# Swap by swap: an antibody Fv against Rpo11

The target was Rpo11, a DNA-directed RNA polymerase subunit from Candidatus Micrarchaeum sp. The site covered a set of strands and the adjoining loops and helices.

Target sequence: MELNFKKDESKELMIEFDTGDLTLPDLIADRLNKNGDVSFAGVYKEHPEIGKPMLVIKTEKKKAREVLQKALEDIEGECEEMKDKLDKLQKRSK

Starting Fv: VH: EVQLQQSGPELVKPGASVKMSCKASGYTFTDYYIHWNKQSHGKSLEWIGYIDTEDGSKGYNHKFKGKATLTVDKSSSTAYMDVRTLTSEDSAVYYCGREEGGALDYWGQGTTLTVSS VL: DVLMTQTPLSLPVSLGDQASISCRSSQTVDLNSWSNTLEWYLQKPGQSPKLLIYKVSNRFSGVPDRFSGSGSGTDFTLKISRVEAEDLGVYYCFQNYYGIATFGGGTKLEIK

The two are predicted to dock like this:
Amino acid sequence: MELNFKKDESKELMIEFDTGDLTLPDLIADRLNKNGDVSFAGVYKEHPEIGKPMLVIKTEKKKAREVLQKALEDIEGECEEMKDKLDKLQKRSK
Amino acid sequence: EVQLQQSGPELVKPGASVKMSCKASGYTFTDYYIHWNKQSHGKSLEWIGYIDTEDGSKGYNHKFKGKATLTVDKSSSTAYMDVRTLTSEDSAVYYCGREEGGALDYWGQGTTLTVSS
Amino acid sequence: DVLMTQTPLSLPVSLGDQASISCRSSQTVDLNSWSNTLEWYLQKPGQSPKLLIYKVSNRFSGVPDRFSGSGSGTDFTLKISRVEAEDLGVYYCFQNYYGIATFGGGTKLEIK
């Protein structure tokens, strides 16, 4: 997975993903939109059928990179929670 | 003949929700974004958000996050907007528009929402 | 946030006059992008808006050649060379910035 930072400013990020799959950028955008400092988070393609997705992030007060990092950490924490629950199920069944 | 046919007028009580529709015809629905716009009586147009009609990806004006929810049904070529927790400030005409190359080239006729005082 | 400022708010004219409407954006328009564009719409009384001009200067299908758009950077102008009765209504400039859409406040074109 390759990322291309098309815009990297204090309150604005534009990140192009090298895949047509919107699952990961949409997940990140959904998490970002729960943050009150985020004025916009969405995924946009220049060409809906063939374009690469662009994750667009705008913030009001906090640095966009910090807000993105926090969203990524939250997603990571949820994944770790699921792995722990799965590990407990395996021990129980054995 | 590109057409966007919106659902009829709504009269609702404060605190309720409403779901309005925008049915597309005359083109391949999944090739174009649909945008939603609000216009209160006598006021300017205000953008609500867009939806990618192919995969349901969406972006919202921050004023409408949590207020409006955009969805699509590809099988019926129809876009939907849910507006929740209605107040008198939500009384407006709501328009859908098709995006082509950045522009909203075709618009629906509008859905008038009146939230009773 | 992208801010769009239209002037004037109201533009009284006589039929046959030339009209000029200005739009200023806080976000530079990129003429080489299909994701950062500027448009003009006309909303006639009781109707939904209609596209007039896309990508700054291109007339949409069926739009008379008396309408012209120009500008670059952050400053844009819509001109009507000879105003007709069917041109009356509210004009909006609009910027699409990677899906983020913003309308100007509108300019009402009306008879003196």
């Amino acid at each position: 997975m390759e990322l291309n930072f098309k815009k990297d400013e204090s309150k604005e990020l534009m990140i192009e993903f090298d895949t047509g799959d919107l699952t990961l950028p949409d997940l990140i955008a959904d998490r970002l939109n729960k943050n009150g400092d985020v004025s916009f988070a969405g995924v946009y393609k220049e060409h809906p059928e063939i374009g690469k997705p662009m994750l667009v992030i705008k913030t009001e007060k906090k640095k966009a990179r910090e807000v993105l990092q926090k969203a990524l950490e939250d997603i990571e924490g949820e994944c770790e929670e699921m792995k722990d629950k799965l590990d407990k199920l395996q021990k129980r069944s054995k | 003949e590109v057409q966007l046919q919106q659902s009829g007028p709504e009269l609702v009580k404060p605190g309720a929700s409403v779901k309005m529709s925008c049915k597309a015809s005359g083109y391949t629905f999944t090739d174009y974004y649909i945008h939603w716009n609000k216009q209160s009586h006598g006021k300017s147009l205000e953008w609500i958000g867009y939806i990618d009609t192919e995969d349901g990806s969406k972006g919202y004006n921050h004023k409408f996050k949590g207020k409006a929810t955009l969805t699509v049904d590809k099988s019926s070529s129809t876009a939907y907007m849910d507006v929740r927790t209605l107040t008198s400030e939500d009384s407006a005409v709501y328009y859908c528009g098709r995006e082509e190359g950045g522009a909203l080239d075709y618009w629906g006729q509008g859905t008038t929402l009146t939230v009773s005082s | 946030d992208v801010l769009m400022t239209q002037t004037p708010l109201s533009l009284p004219v006589s039929l046959g006059d030339q009209a000029s409407i200005s739009c200023r954006s806080s976000q530079t328009v990129d003429l080489n992008s299909w994701s950062n564009t500027l448009e003009w719409y006309l909303q006639k009384p009781g109707q939904s808006p209609k596209l007039l001009i896309y990508k700054v200067s291109n007339r949409f299908s069926g739009v008379p050649d008396r309408f012209s758009g120009s500008g670059s950077g952050t400053d844009f102008t819509l001109k009507i060379s000879r105003v007709e009765a069917e041109d009356l209504g509210v004009y909006y400039c609009f910027q699409n910035y990677y899906g983020i859409a913003t309308f100007g406040g509108g300019t009402k074109l009306e008879i003196k």

Numbering runs sequentially along each chain, without an antibody scheme. Fv residues are marked VH or VL, and unmarked residues are the target's. All structures and binding effects here are computed estimates that would need confirming at the bench.

In the starting model, VH lay along the stretch from Phe40 to Pro48, while VL CDR3 reached Lys7, Glu12, Met14 and Phe40. Each variant was built on and compared with the best design so far, called the reference.

## VH Asp52Glu and VL Tyr98Thr

When these swaps were introduced into the starting design, predicted binding declined. VH Asp52 had only grazed Leu22, while VL Tyr98 had rested against Met14. The variant had no reliable pose, but a small, polar threonine would plausibly cover methionine less well than a ring.

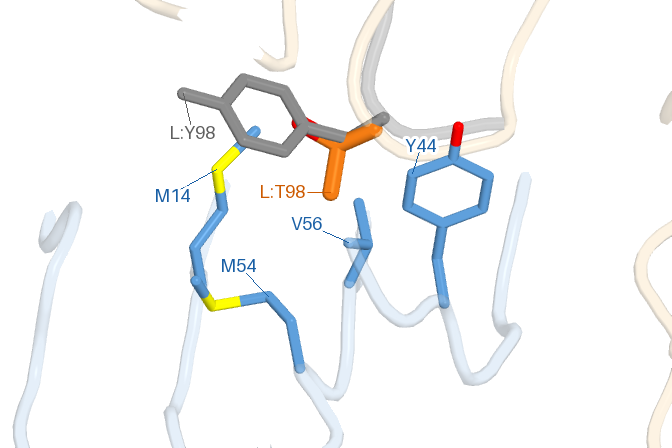
VL Tyr98Thr overlaid on the reference pose near Met14, Tyr44 and Met54, with the old side chain gray, the new one orange and target residues blue. Here and below, any dashes link polar atoms that lie close in one sampled model; the text counts only contacts that most of the models share.

## VH Asp52Glu and VL Gly99Asp

With this pair engineered in, the Fv was predicted to be a far looser partner. VL Gly99 had brushed Tyr44, and aspartate may have forced bulk and charge into a tight spot. No convincing pose emerged to check that, and the longer VH side chain could also have contributed.

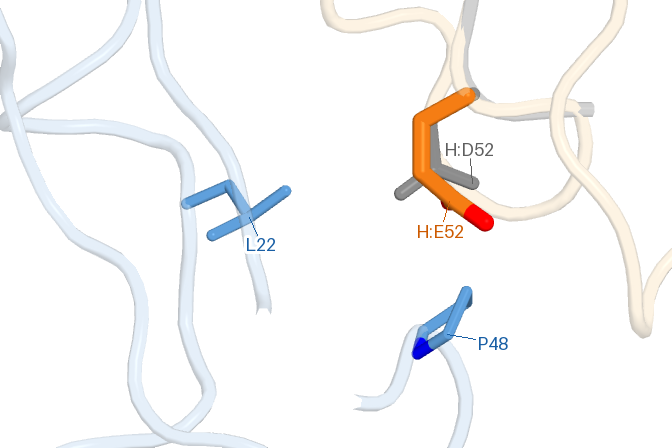
VH Asp52Glu overlaid on the reference pose beside Leu22 and Pro48.

## VH Tyr50Thr and VH Asp52Glu

This variant was predicted to bind far worse. VH Tyr50 had packed against Phe40 and Tyr44 and hydrogen-bonded to the Val43 backbone, a span threonine probably could not cover. The pose was again uncertain. VH Asp52Glu had now appeared with three different partners, but never alone.

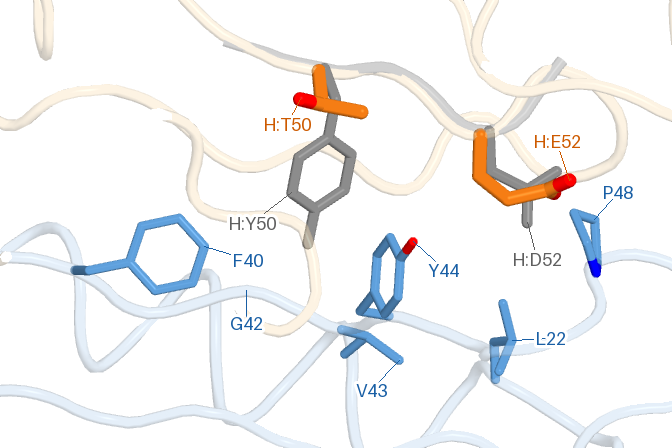
VH Tyr50Thr and Asp52Glu overlaid on the reference pose near Leu22, Phe40, Val43, Tyr44 and Pro48.

## VH Tyr50Ile and VL Tyr97Gln

Against the reference, this pair came out far worse in predicted binding. VL Tyr97 had hydrogen-bonded to Lys7 and Glu12 while lying against Glu12 and Met14. Glutamine lacks that flat surface, and isoleucine lacks the hydroxyl of VH Tyr50. Either loss might have mattered, though the new contacts could not be established.

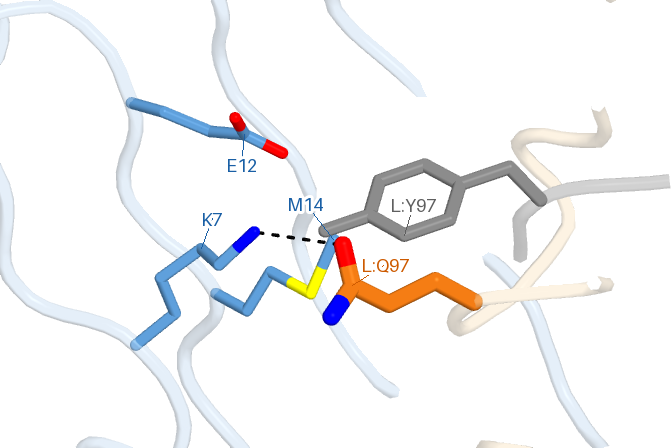
VL Tyr97Gln with Lys7, Glu12 and Met14.

## VH Glu54Tyr and VL Tyr98Phe

Modelled with the target, this variant appeared to be a far stronger binder, and it became the reference. VH Glu54 had made no lasting contact, whereas tyrosine settled against Pro48 and Glu49, replacing an acid near an acidic loop. VL Phe98 kept Met14 and added Met54, a greasy setting that suits a ring without a hydroxyl.

Nearby, VH Asp52 and VH Asp55 formed salt bridges with Lys45. VH Asp52 also gained packing on Pro48, and VH Asp55 no longer sat close to the like charge of Asp26, although VH Glu99 lost its packing on Tyr44. The credit could not be divided between the swaps.

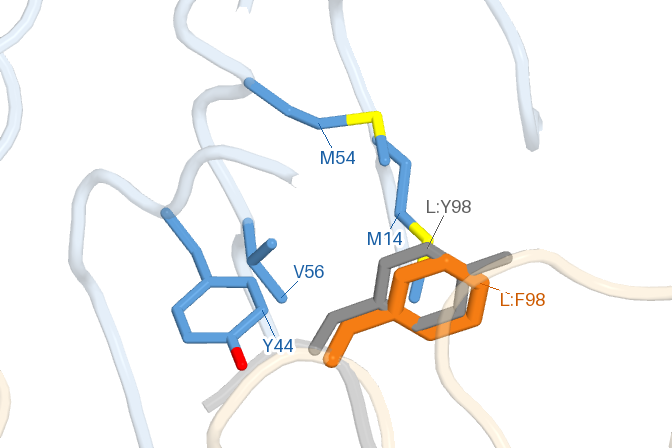
VL Tyr98Phe among Met14, Tyr44, Met54 and Val56.

## VH Tyr50Leu and VH Tyr54Pro

Together these were a large loss for predicted binding, with no dependable pose. They removed the rings facing Phe40 and Tyr44 on one side and Pro48 and Glu49 on the other. Leucine cannot make the hydrogen bond to Val43, and proline may also have distorted CDR2.

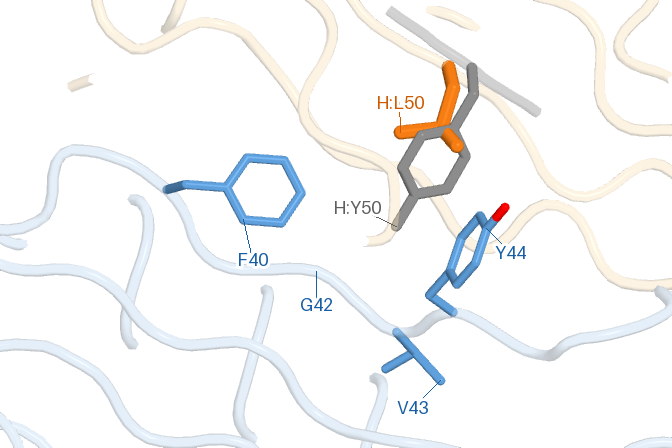
VH Tyr50Leu with Phe40, Gly42, Val43 and Tyr44.

## VH Ser57His and VH Glu99Tyr

When these went into the reference, predicted binding fell. VH His57 kept serine's hydrogen bond to Asp26 and added packing on Leu22 and Val43, but VH Tyr99 merely skimmed Tyr44, which glutamate had hydrogen-bonded. VL picked up contacts with Tyr44 and Lys58, while VH Tyr50 lost Phe40 and Val43, and VH Asp55 lost Leu22. The new contacts apparently did not repay the old ones.

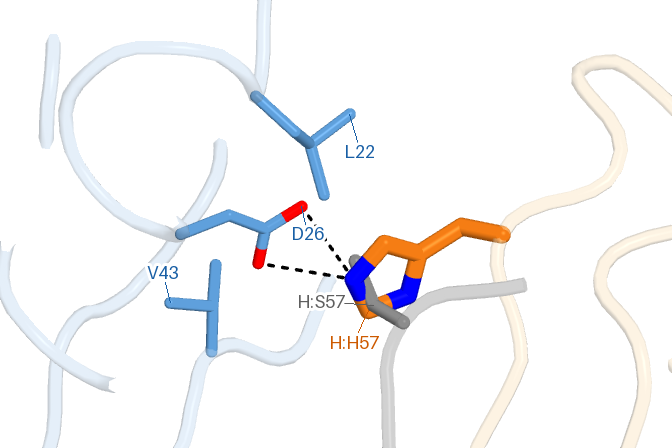
VH Ser57His with Leu22, Asp26 and Val43.

## VH Lys58Leu and VH Gly59Ala

Carrying these swaps, the Fv was expected to be a looser partner. VH Leu58 gave up lysine's faint touch on Gly42. VH Ala59 packed on Phe40, which glycine had hardly reached, but VH Tyr50 lost that same residue, so the methyl may have crowded it out. VH Lys65 also lost its packing on Asn33, and added contacts with Tyr44 evidently did not compensate.

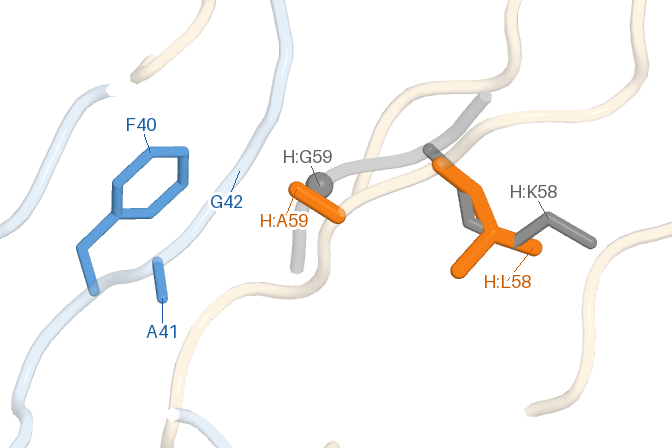
VH Gly59Ala and Lys58Leu beside Phe40, Ala41 and Gly42.

## VL Asn96Ser and VL Ile100Val

This variant bound worse in the prediction. VL Ser96 dropped asparagine's marginal contact with Tyr44, and VL Val100 still met Phe40 with a smaller side chain. VL Phe98 lost Met54, while VL Tyr97 gained Lys58 and VH Glu99 regained packing on Tyr44. Trimming the loop may have loosened its hydrophobic fit.

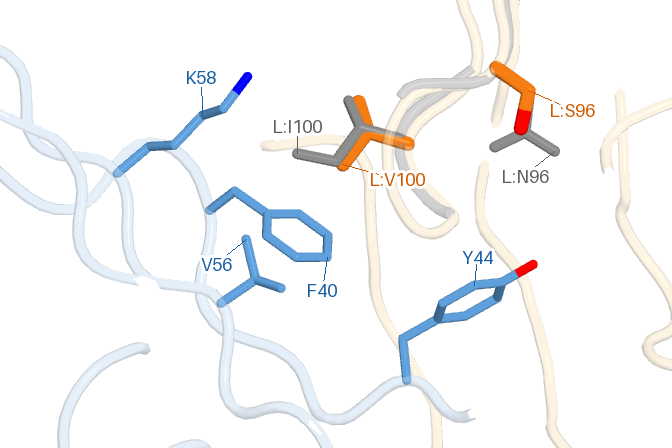
VL Ile100Val and Asn96Ser with Phe40, Tyr44, Val56 and Lys58.

## VL Gly99Trp and VL Ile100Leu

Compared with the reference, the computed result was far worse, and the Fv could not be placed confidently. Tryptophan may not have fitted where glycine skirted Tyr44. Like the earlier aspartate, that suggested little room or a need for glycine's flexibility, although leucine could also have disturbed the packing on Phe40.

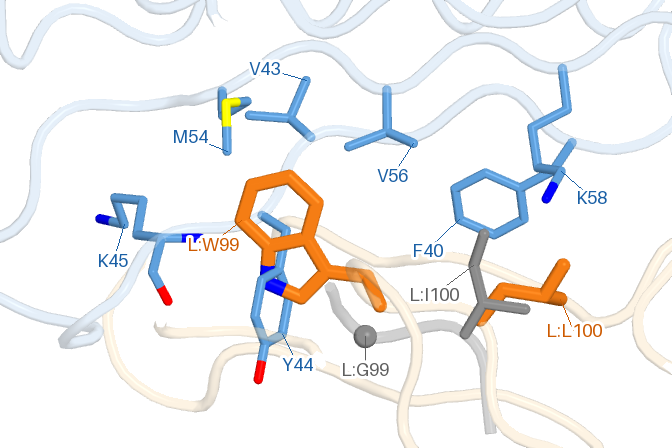
VL Gly99Trp and Ile100Leu overlaid on the reference pose near Phe40, Tyr44, Met54 and Val56.

## VH Tyr33Arg and VH Ser57Thr

In the model, this variant looked like a far weaker binder. VH Tyr33 had lain against Tyr44 and Pro48 and hydrogen-bonded to the Lys45 backbone. Flexible, charged arginine was probably a poor substitute, while threonine added a branch where serine bonded to Asp26. With the pose unresolved, neither explanation could be checked.

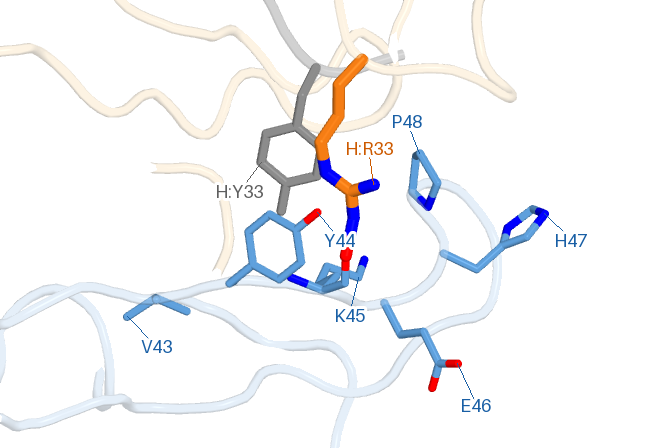
VH Tyr33Arg beside Tyr44, Lys45, Glu46 and Pro48.

## VH Asp52Gln and VL Phe98Val

This pair was a large predicted loss. VH Gln52 still packed on Pro48 and traded the Lys45 salt bridge for a hydrogen bond to the Pro48 backbone. VL Val98 kept Met14 but touched Val56 instead of Met54. As with threonine, a small branched residue may have underfilled that patch, though the VH swap could have shared the cost.

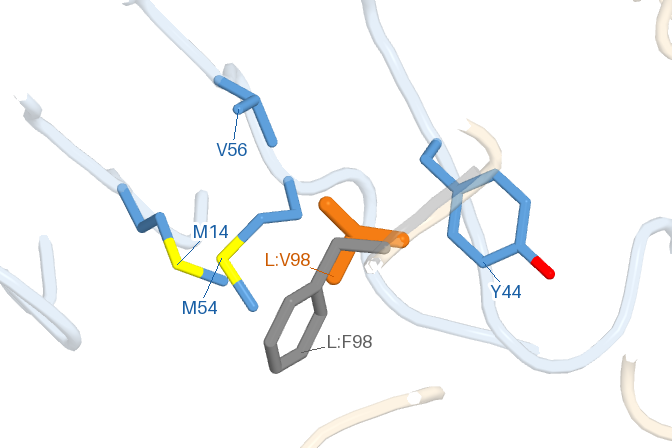
VL Phe98Val among Met14, Tyr44, Met54 and Val56.

## VH Tyr50Glu and VH Gly59Gln

With these in the reference, predicted binding dropped sharply and no clear pose remained. Glutamate put a charge where VH Tyr50 had met Phe40 and Tyr44. Glutamine added bulk beside Phe40, where even alanine may have been crowding.

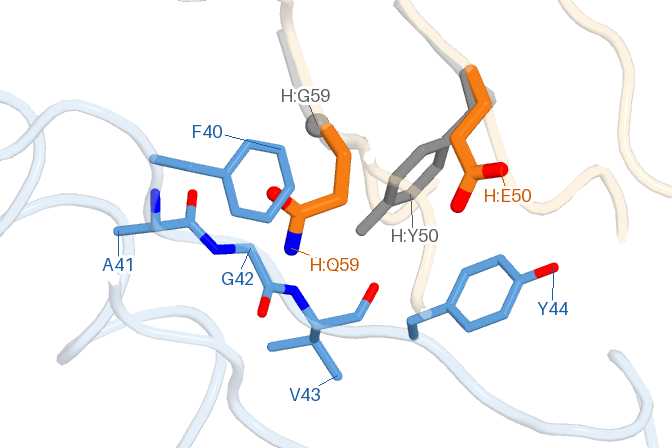
VH Tyr50Glu and Gly59Gln overlaid on the reference pose along Phe40 to Tyr44.

## VH Tyr32Asp and VH Tyr33Glu

These swaps made the Fv a far looser partner in the prediction, without a trustworthy pose. VH Tyr32 had only brushed Pro48, but VH Tyr33 had been closely engaged. Since variants with either charge at VH 33 fared badly, the missing ring seemed a likely cause. Repulsion from Glu46 and Glu49 may have added to it.

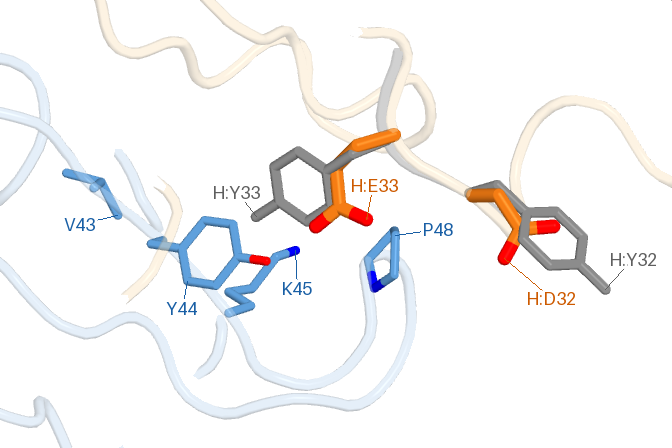
VH Tyr33Glu and Tyr32Asp overlaid on the reference pose near Tyr44, Lys45 and Pro48.

## VH Asp52Asn and VH Thr53Ser

This variant was predicted to bind far better and became the reference. VH Asn52 kept the packing on Pro48 and exchanged the Lys45 salt bridge for a hydrogen bond to the Pro48 backbone, which an amide can donate and a carboxylate cannot. Neither residue at VH 53 held a steady contact, so any effect there was presumably indirect.

Glutamine at VH 52 had made the same contacts, so contacts alone did not explain the gain. Asparagine's shorter reach may have fitted better, or the accompanying swaps may have made the difference.

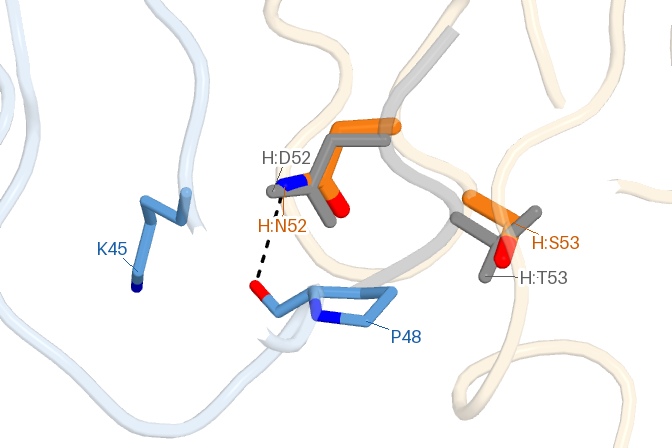
VH Asp52Asn and Thr53Ser with Lys45 and Pro48.

## The resulting design

The best design carried VH Asp52Asn, VH Thr53Ser, VH Glu54Tyr and VL Tyr98Phe. It was predicted to bind far better than the start, with a confidently modelled interface.

Final Fv: VH: EVQLQQSGPELVKPGASVKMSCKASGYTFTDYYIHWNKQSHGKSLEWIGYINSYDGSKGYNHKFKGKATLTVDKSSSTAYMDVRTLTSEDSAVYYCGREEGGALDYWGQGTTLTVSS VL: DVLMTQTPLSLPVSLGDQASISCRSSQTVDLNSWSNTLEWYLQKPGQSPKLLIYKVSNRFSGVPDRFSGSGSGTDFTLKISRVEAEDLGVYYCFQNYFGIATFGGGTKLEIK

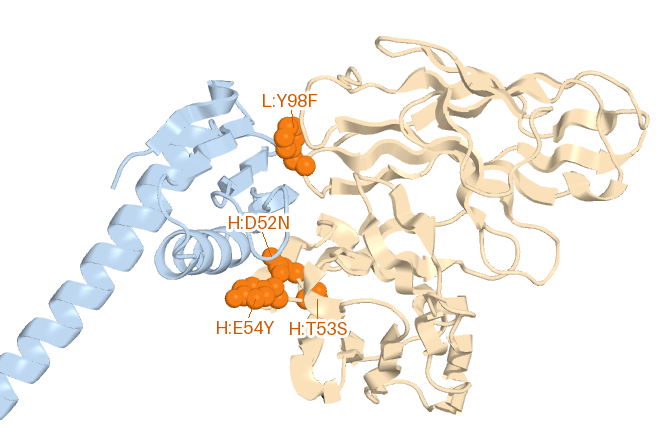
The final complex, with the target pale blue, the Fv pale orange and side chains that differ from the start as orange spheres.

## What this target wants

Every variant changed two residues, so preferences at single positions remain inferences. The predictions favored an aromatic core: VH Tyr50 on Phe40 and Tyr44, VH Tyr33 on Tyr44 and Pro48, and VL Tyr97 at Lys7, Glu12 and Met14, each combining packing with hydrogen bonding. They also favored a short amide at VH 52 and tyrosine at VH 54 against the Pro48 loop, and phenylalanine at VL 98 across Met14 and Met54. The best design kept VH Glu99 bonded to Tyr44 and VL Ile100 on Phe40.

The predictions argued against replacing those rings with small, aliphatic or charged residues, lengthening VH 52, or enlarging the glycines at VH 59 and VL 99. They also discouraged adding contacts at the expense of VH Tyr50's hold on Phe40.